# Reshaping a nanobody against a Bacillales glutaredoxin

The nanobody covers a surface made of several loops, parts of the neighbouring helices and a little of one strand on its target, a glutaredoxin family protein from Bacillales.

Target sequence: MENKKITVYFSDYCGHCANLKAWLTKKGVPFKAINTENPEVTKELKKRGVTAVPFTIIEDELTGEKDEIIGFNQKKFENICF

Starting nanobody: QVQLVETGGGLVQPGGSLRLSCTASGFTFSIYYEYWVRQAPGKGLEWLSGITVRSGSTSYARSVKGRFTISRDNAKNTLYLQMNSLQPDDTAVYFCVKFADSGRGYVSSFYWGQGTQVTVSS

This is the structural model for those sequences.
């Protein structure tokens, strides 16, 4: 988990987003949250082929490798971060 | 197949009014938040107004507060934007955006309409 930079794209009214953020907080995992109520954010996500939240990018700061997770997928988070 | 269709755009003189509609088809009953956004020629996207489906709570950008009114018809599942006192600076393509919980696992999906042109000109 060390040296991982985690960014979570979320919506204020999205229960799955709230659940993911609470789970990461309970695990002691720091993350940056980006609100998709900003239309430039949702347009950028659509350009990348992403039309769902929560959307998470996990970057290994040592290697520059990136993993992407659509939705609250605990198993995939655990495989990458733990 | 989910589709959002905006209607009600067109050419109007300064000071005029238009009412935009956004009708959804192919959605589940889980739409929970909607907003209007516009893009003027050569400009970025500007969020205008949002409404929560459950509580009916509304919010407005400062640039349109007092002139624009967001509303919805729950029976028709249609979103509206009443635009009054239109000025040339309101010329843009107007889009609706809707957030829905599909009932499948751990995601909410968001959808954009194709847009409707509003032109305010003498």
């Amino acid at each position: 988990m060390e040296n991982k930079k985690i960014t979570v794209y979320f919506s204020d009214y999205c229960g799955h987003c709230a659940n993911l953020k609470a789970w990461l907080t309970k695990k002691g995992v720091p993350f940056k949250a980006i609100n998709t109520e900003n239309p430039e954010v949702t347009k950028e996500l659509k350009k990348r082929g992403v039309t769902a939240v929560p959307f998470t990018i996990i970057e290994d700061e040592l290697t520059g490798e990136k993993d992407e997770i659509i939705g609250f997928n605990q198993k995939k988070f655990e495989n990458i971060c733990f | 197949q989910v589709q959002l269709v905006e209607t009600g755009g067109g050419l109007v003189q300064p000071g005029g009014s238009l009412r935009l509609s956004c009708t959804a088809s192919g959605f589940t009953f889980s739409i929970y938040y909607e907003y209007w956004v516009r893009q003027a020629p050569g400009k970025g996207l500007e969020w205008l107004s949002g409404i929560t489906v459950r509580s009916g709570s509304t919010s407005y950008a400062r640039s349109v507060k007092g002139r624009f009114t967001i509303s919805r018809d729950n029976a028709k599942n249609t979103l509206y934007l009443q635009m009054n006192s239109l000025q040339p600076d309101d010329t843009a393509v107007y889009f609706c955006v809707k957030f829905a919980d599909s009932g499948r696992g751990y995601v909410s999906s968001f959808y954009w309409g194709q847009g409707t042109q509003v032109t305010v000109s003498s």

Numbering is sequential along each chain and follows no antibody scheme. All structures and binding outcomes here are computed, and none has been checked by experiment. Each design is compared with the parent sequence, the best so far, and a replacement is carried forward only where stated.

## 1. Tyr106 to Ala

Tyr106 in CDR3 rests against target Phe72, and their backbones share a hydrogen bond. Replacing it with Ala basically leaves predicted binding where it was.

Ala keeps both interactions and meets target His16, while binder Ser108 loses touch with target Cys14. The large ring appears dispensable.

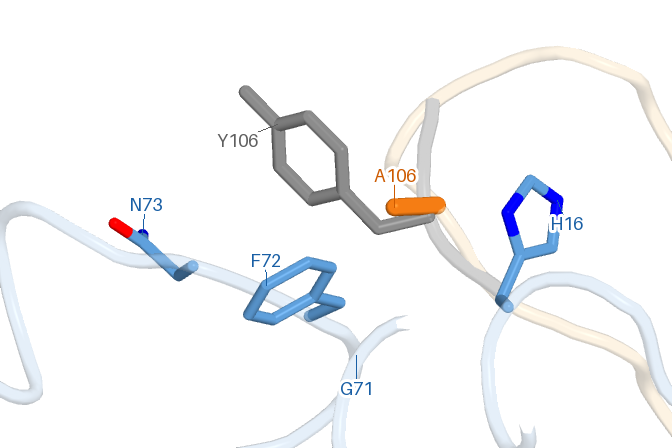
Tyr106 to Ala near target His16 and Phe72, with the old side chain gray, the new one orange and target residues blue. Dashes in these pictures mark polar contacts in a single prediction; the discussion ignores those that don't recur across predictions.

## 2. Tyr32 to Val

Tyr32 in CDR1 lies against target Tyr13 and Cys14. With Val here, the modelled grip tightens, and this design becomes the parent sequence.

Val only grazes target Tyr13, but binder Phe99 now reaches target Tyr13, Cys14 and Val53. Some contacts disappear, including a hydrogen bond from binder Tyr35 to target Thr42. The smaller residue may give CDR3 room to settle.

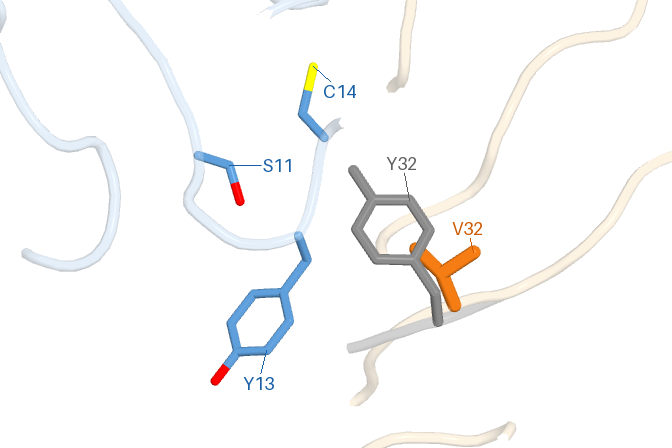
Tyr32 to Val beside target Ser11, Tyr13 and Cys14.

## 3. Phe110 to Gly

Phe110 in CDR3 sits among target Thr36, Thr42 and Val53, with a backbone hydrogen bond to target Thr51. The Gly replacement severely compromises predicted affinity.

No reliable bound arrangement emerges. Removing the ring probably empties a packing site and makes the loop more flexible.

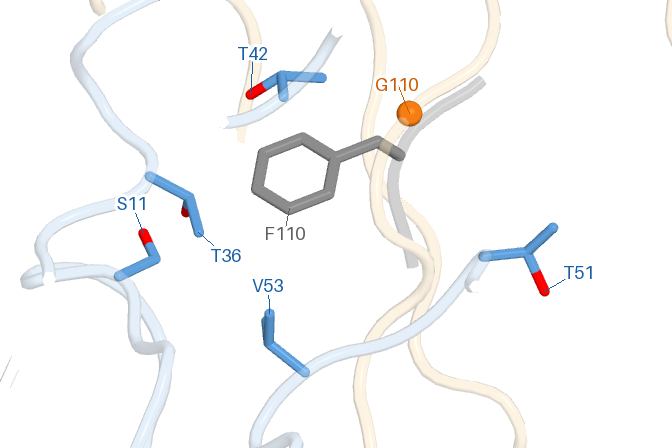
Phe110 to Gly among target Thr36, Thr42, Thr51 and Val53.

## 4. Tyr33 to Ile

Ile replaces CDR1's Tyr33, which leans on target Tyr13. The computed outcome for binding is a steep decline.

Ile still contacts target Tyr13, but binder Thr52 no longer does. A branched aliphatic side chain may support this cluster less well than a flat ring.

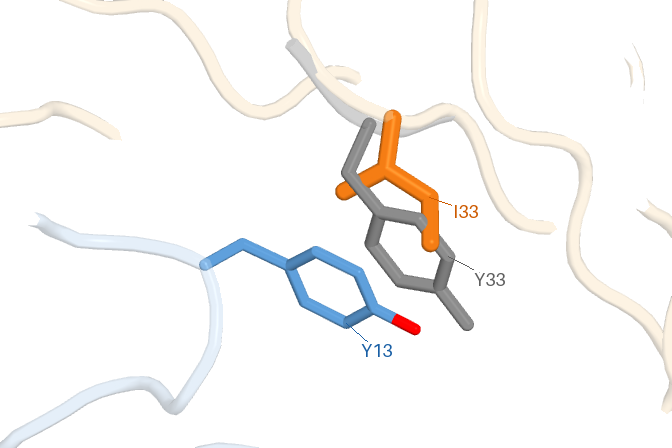
Tyr33 to Ile beside target Tyr13.

## 5. Ser109 to Thr

Ser109 in CDR3 only brushes target Thr51 and Ala52. When Thr is introduced into the parent sequence, predicted binding is essentially unchanged.

Thr settles against target Thr51, and binder Trp112 picks up target Thr42. Additional contacts need not make a better interface.

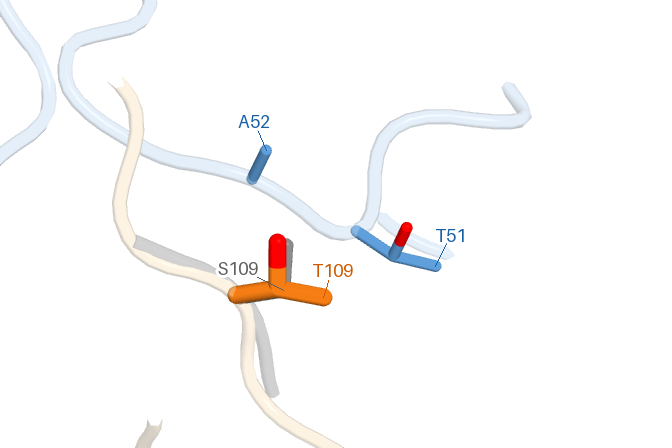
Ser109 to Thr beside target Thr51 and Ala52.

## 6. Gly105 to Tyr

Gly105 in CDR3 makes faint contact with target His16. Replacing it with Tyr pushes predicted binding downward.

The ring merely skims target Gly71, although binder Trp112 gains contact with target Thr42. The loop may be giving up glycine's conformational freedom for little in return.

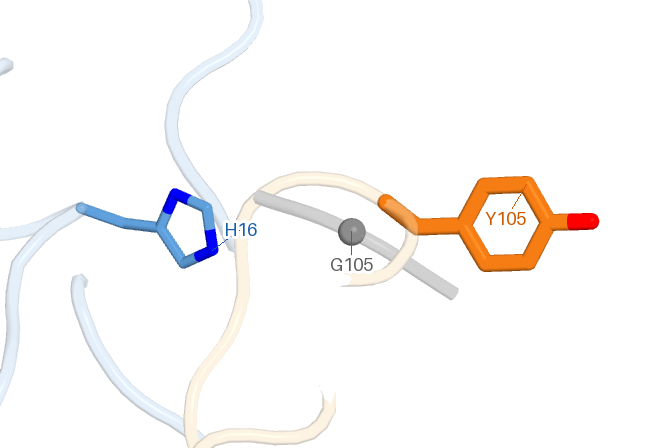
Gly105 to Tyr near target His16.

## 7. Tyr33 to Gln

Polar Gln takes the place of binder Tyr33, whose contact is target Tyr13. The modelled grip of this variant loosens sharply.

As with Ile, the new residue touches target Tyr13 while binder Thr52 loses it. Hydrogen-bonding capacity seems no substitute for the ring.

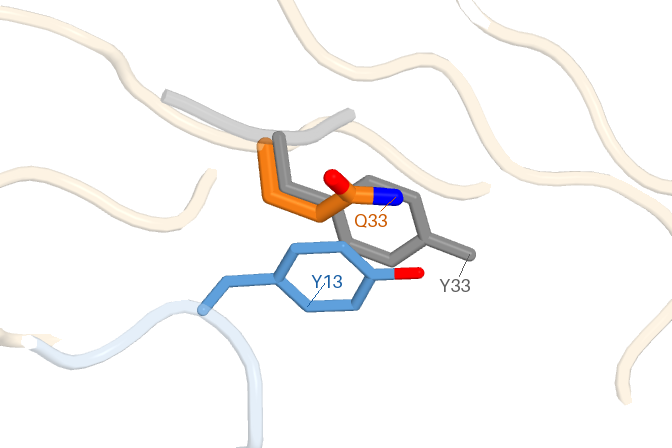
Tyr33 to Gln beside target Tyr13.

## 8. Phe110 to Leu

Leu, also hydrophobic, replaces binder Phe110 where it meets target Thr36, Thr42 and Val53. The replacement greatly compromises expected affinity.

The binder can no longer be placed with confidence. Hydrophobicity alone appears insufficient, which suggests that the ring's size and shape matter.

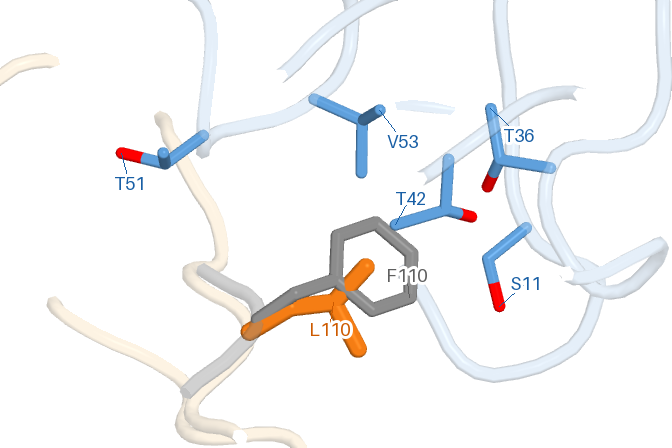
Phe110 to Leu among target Thr36, Thr42, Thr51 and Val53.

## 9. Ser108 to Ala

Ala replaces CDR3's Ser108, which touches target Cys14 and shares a backbone hydrogen bond with target Val53. The predicted outcome is no appreciable change in binding.

Both interactions survive, so the serine hydroxyl probably contributes little.

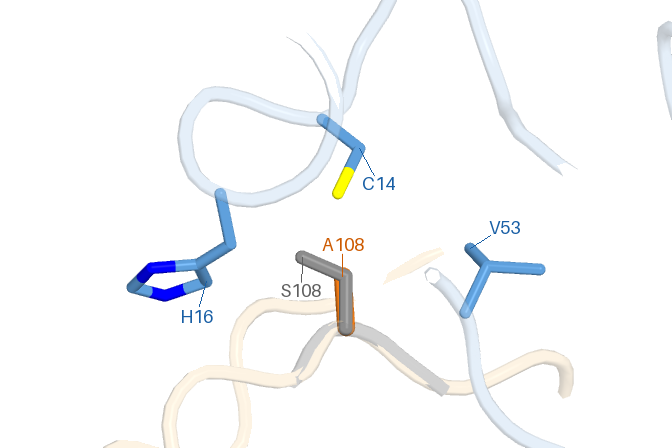
Ser108 to Ala near target Cys14, His16 and Val53.

## 10. Tyr33 to Phe

This replacement removes only the hydroxyl from binder Tyr33, next to target Tyr13. When Phe enters the parent sequence, computed binding weakens, though less than with Ile or Gln.

The ring still meets target Tyr13, as does binder Thr52. Both ring and hydroxyl seem useful, but the contacts do not explain the hydroxyl's role.

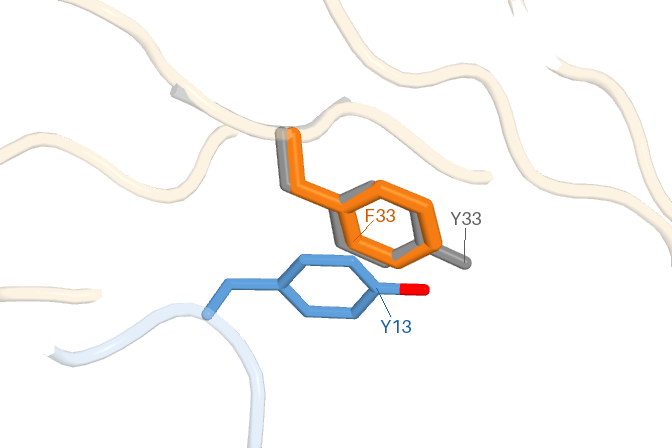
Tyr33 to Phe beside target Tyr13.

## 11. Phe110 to Asp

Asp puts a short, charged side chain where binder Phe110 nestles against target Thr36, Thr42 and Val53. This pushes predicted binding far downward.

Again the bound arrangement is uncertain. Beyond the loss of the ring, shielding a carboxylate from water here would probably be costly.

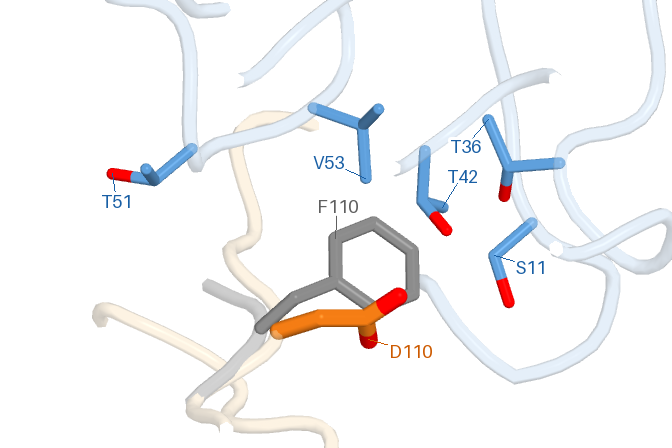
Phe110 to Asp, overlaid on the parent's pose, among target Thr36, Thr42, Thr51 and Val53.

## 12. Thr52 to Phe

Thr52 in CDR2 lies against target Tyr13. With Phe in its place, the modelled grip loosens.

Phe touches the same tyrosine, so the contacts offer no clear cause. Its bulk may fit poorly where binder Tyr33 already sits.

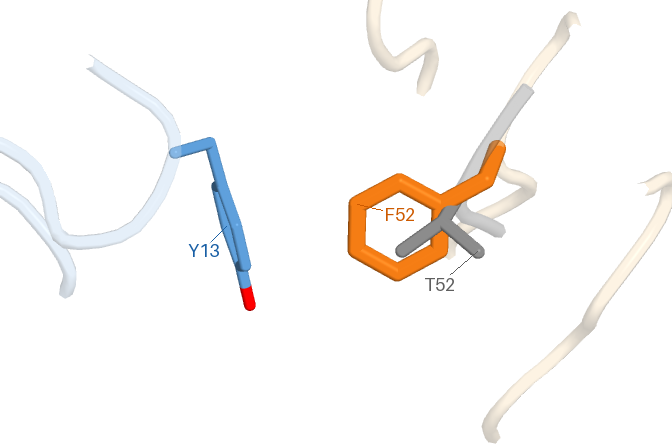
Thr52 to Phe beside target Tyr13.

## 13. Phe99 to His

Phe99 in CDR3 contacts target Ser11, Tyr13, Cys14 and Val53. The His replacement heavily compromises predicted affinity.

His only grazes target Ser11 and Thr36, and binder Phe110 trades packing with target Thr36 for Thr51 and Ala52. A polar ring may suit this site poorly and disturb its neighbour.

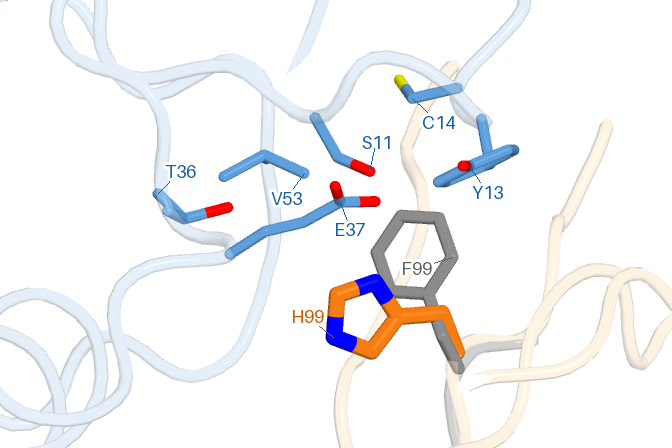
Phe99 to His near target Ser11, Tyr13, Cys14, Thr36 and Val53.

## 14. Tyr106 to Pro

Pro replaces binder Tyr106, which in this parent touches target Gly71 and Phe72 and bonds to the latter's backbone. The computed outcome for binding is a decline.

The hydrogen bond and the contact with target Gly71 persist, but packing against Phe72 is lost. Proline's constrained backbone may prevent a close fit.

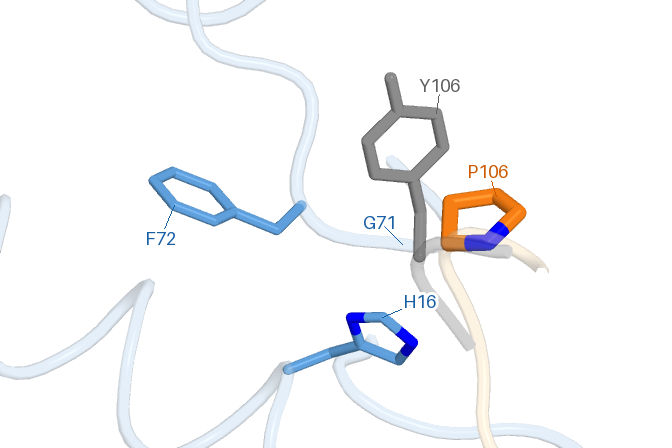
Tyr106 to Pro near target His16, Gly71 and Phe72.

## 15. Tyr106 to Ala

Binder Tyr106, lying along target Gly71 and Phe72, again becomes Ala, now alongside Val32. When Ala is introduced into this parent sequence, predicted binding stays about the same.

Ala touches target His16 and Phe72 and keeps the backbone bond. Set beside Pro, this suggests that backbone geometry matters more here than side-chain size.

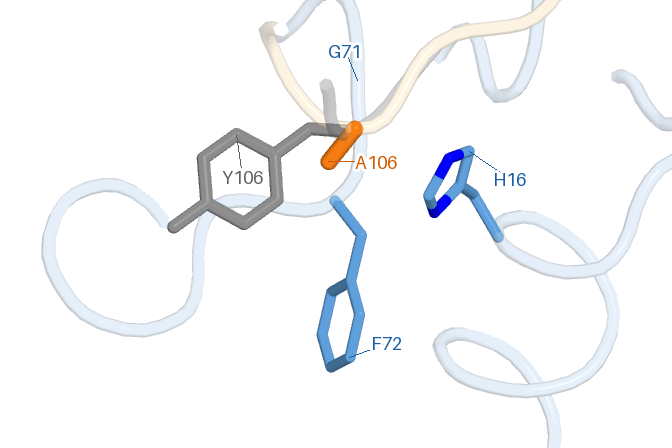
Tyr106 to Ala near target His16, Gly71 and Phe72.

## 16. Phe99 to Met

Met replaces binder Phe99 amid target Ser11, Tyr13, Cys14 and Val53. This pushes predicted binding upward, and Met99 joins Val32 in the parent sequence.

Of those target partners Met retains only Ser11, while binder Trp112 gains target Thr42. The contacts alone do not explain the improvement. A flexible, nonpolar chain may fit more comfortably than rigid Phe or polar His.

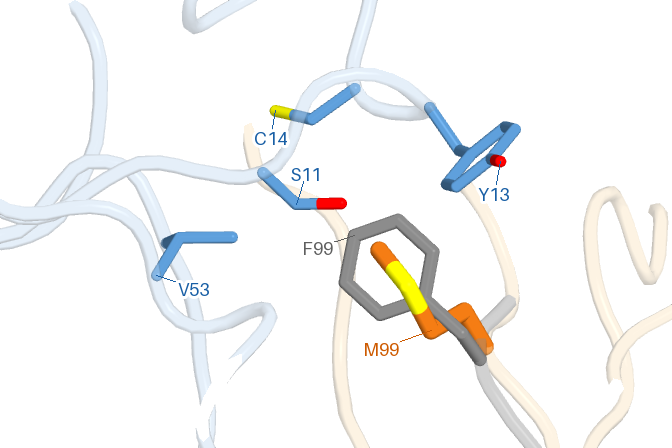
Phe99 to Met near target Ser11, Tyr13, Cys14 and Val53.

## 17. Ser102 to Arg

Ser102 in CDR3 makes a backbone hydrogen bond to target His16. The modelled grip of the Arg variant neither tightens nor loosens.

Arg finds no lasting partner, but binder Asp101 now bonds to target His16, which may compensate.

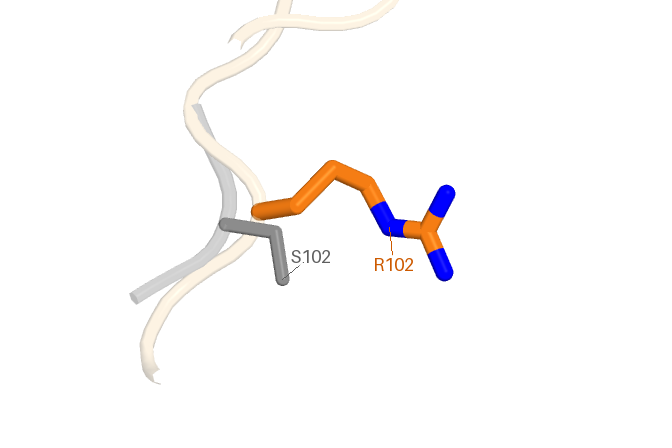
Ser102 to Arg, with no target residue close enough to be drawn.

## 18. Gly103 to Tyr

Gly103 in CDR3 lightly brushes target His16. The Tyr replacement leaves predicted affinity much as it was.

The ring makes no consistent contact with the target and probably points into solvent.

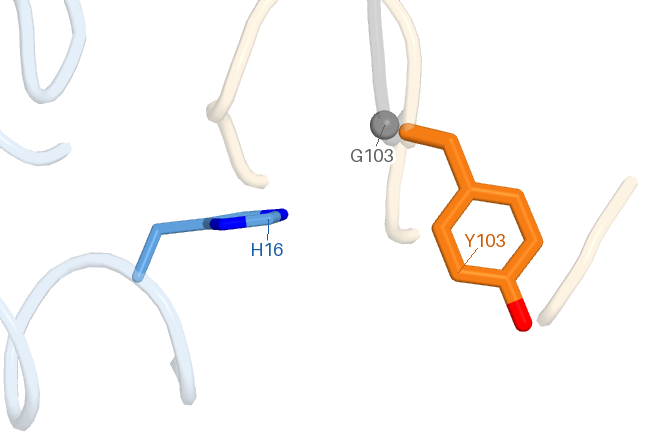
Gly103 to Tyr near target His16.

## 19. Tyr33 to Ile

Ile again replaces binder Tyr33 against target Tyr13, this time with Met99 present. The computed outcome for binding is a large decline.

Ile keeps the contact and binder Met99 reaches target Cys14, but binder Thr52 once more loses target Tyr13. The preference for a ring appears to hold in both backgrounds.

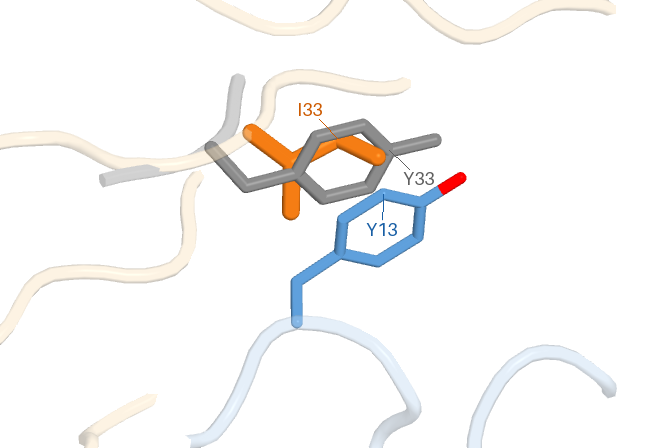
Tyr33 to Ile beside target Tyr13.

## What this target wants from a binder

The best design combines Tyr32 to Val with Phe99 to Met. It is predicted to bind far better than the starting nanobody, and its interface is modelled with confidence.

Final sequence: QVQLVETGGGLVQPGGSLRLSCTASGFTFSIVYEYWVRQAPGKGLEWLSGITVRSGSTSYARSVKGRFTISRDNAKNTLYLQMNSLQPDDTAVYFCVKMADSGRGYVSSFYWGQGTQVTVSS

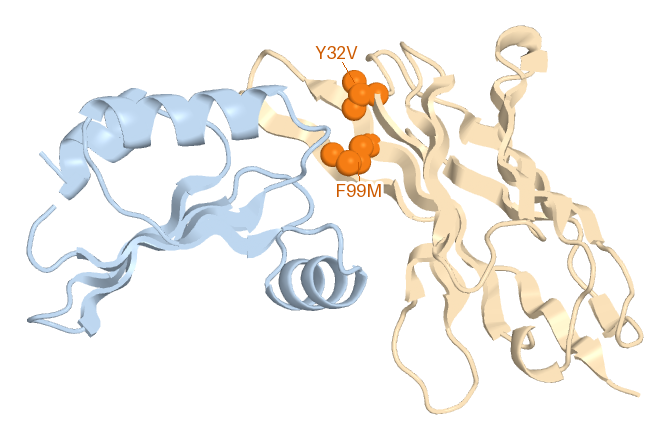
The whole final complex, with the target pale blue, the binder pale orange and the Val32 and Met99 side chains as orange spheres.

The predictions favor two aromatic anchors on the binder: Phe110 against target Thr36, Thr42 and Val53, and Tyr33 against target Tyr13, accompanied by compact Thr52. They also prefer the smaller Val at position 32 and, in that setting, flexible, nonpolar Met at 99.

Binder positions 106, 108 and 110 form backbone hydrogen bonds with target Phe72, Val53 and Thr51 respectively, and Ala suffices at either 106 or 108. Framework residues Val37, Leu45, Trp47 and Trp112 cover the target helix from Pro39 to Lys43, though their preferences are untested. The replacements tried at binder positions 102, 103 and 109 are tolerated without benefit.

The predictions argue against removing the binder's rings at 33 and 110 or the hydroxyl at 33, and against polar His at 99, Pro at 106 and bulky aromatics at 52 or 105.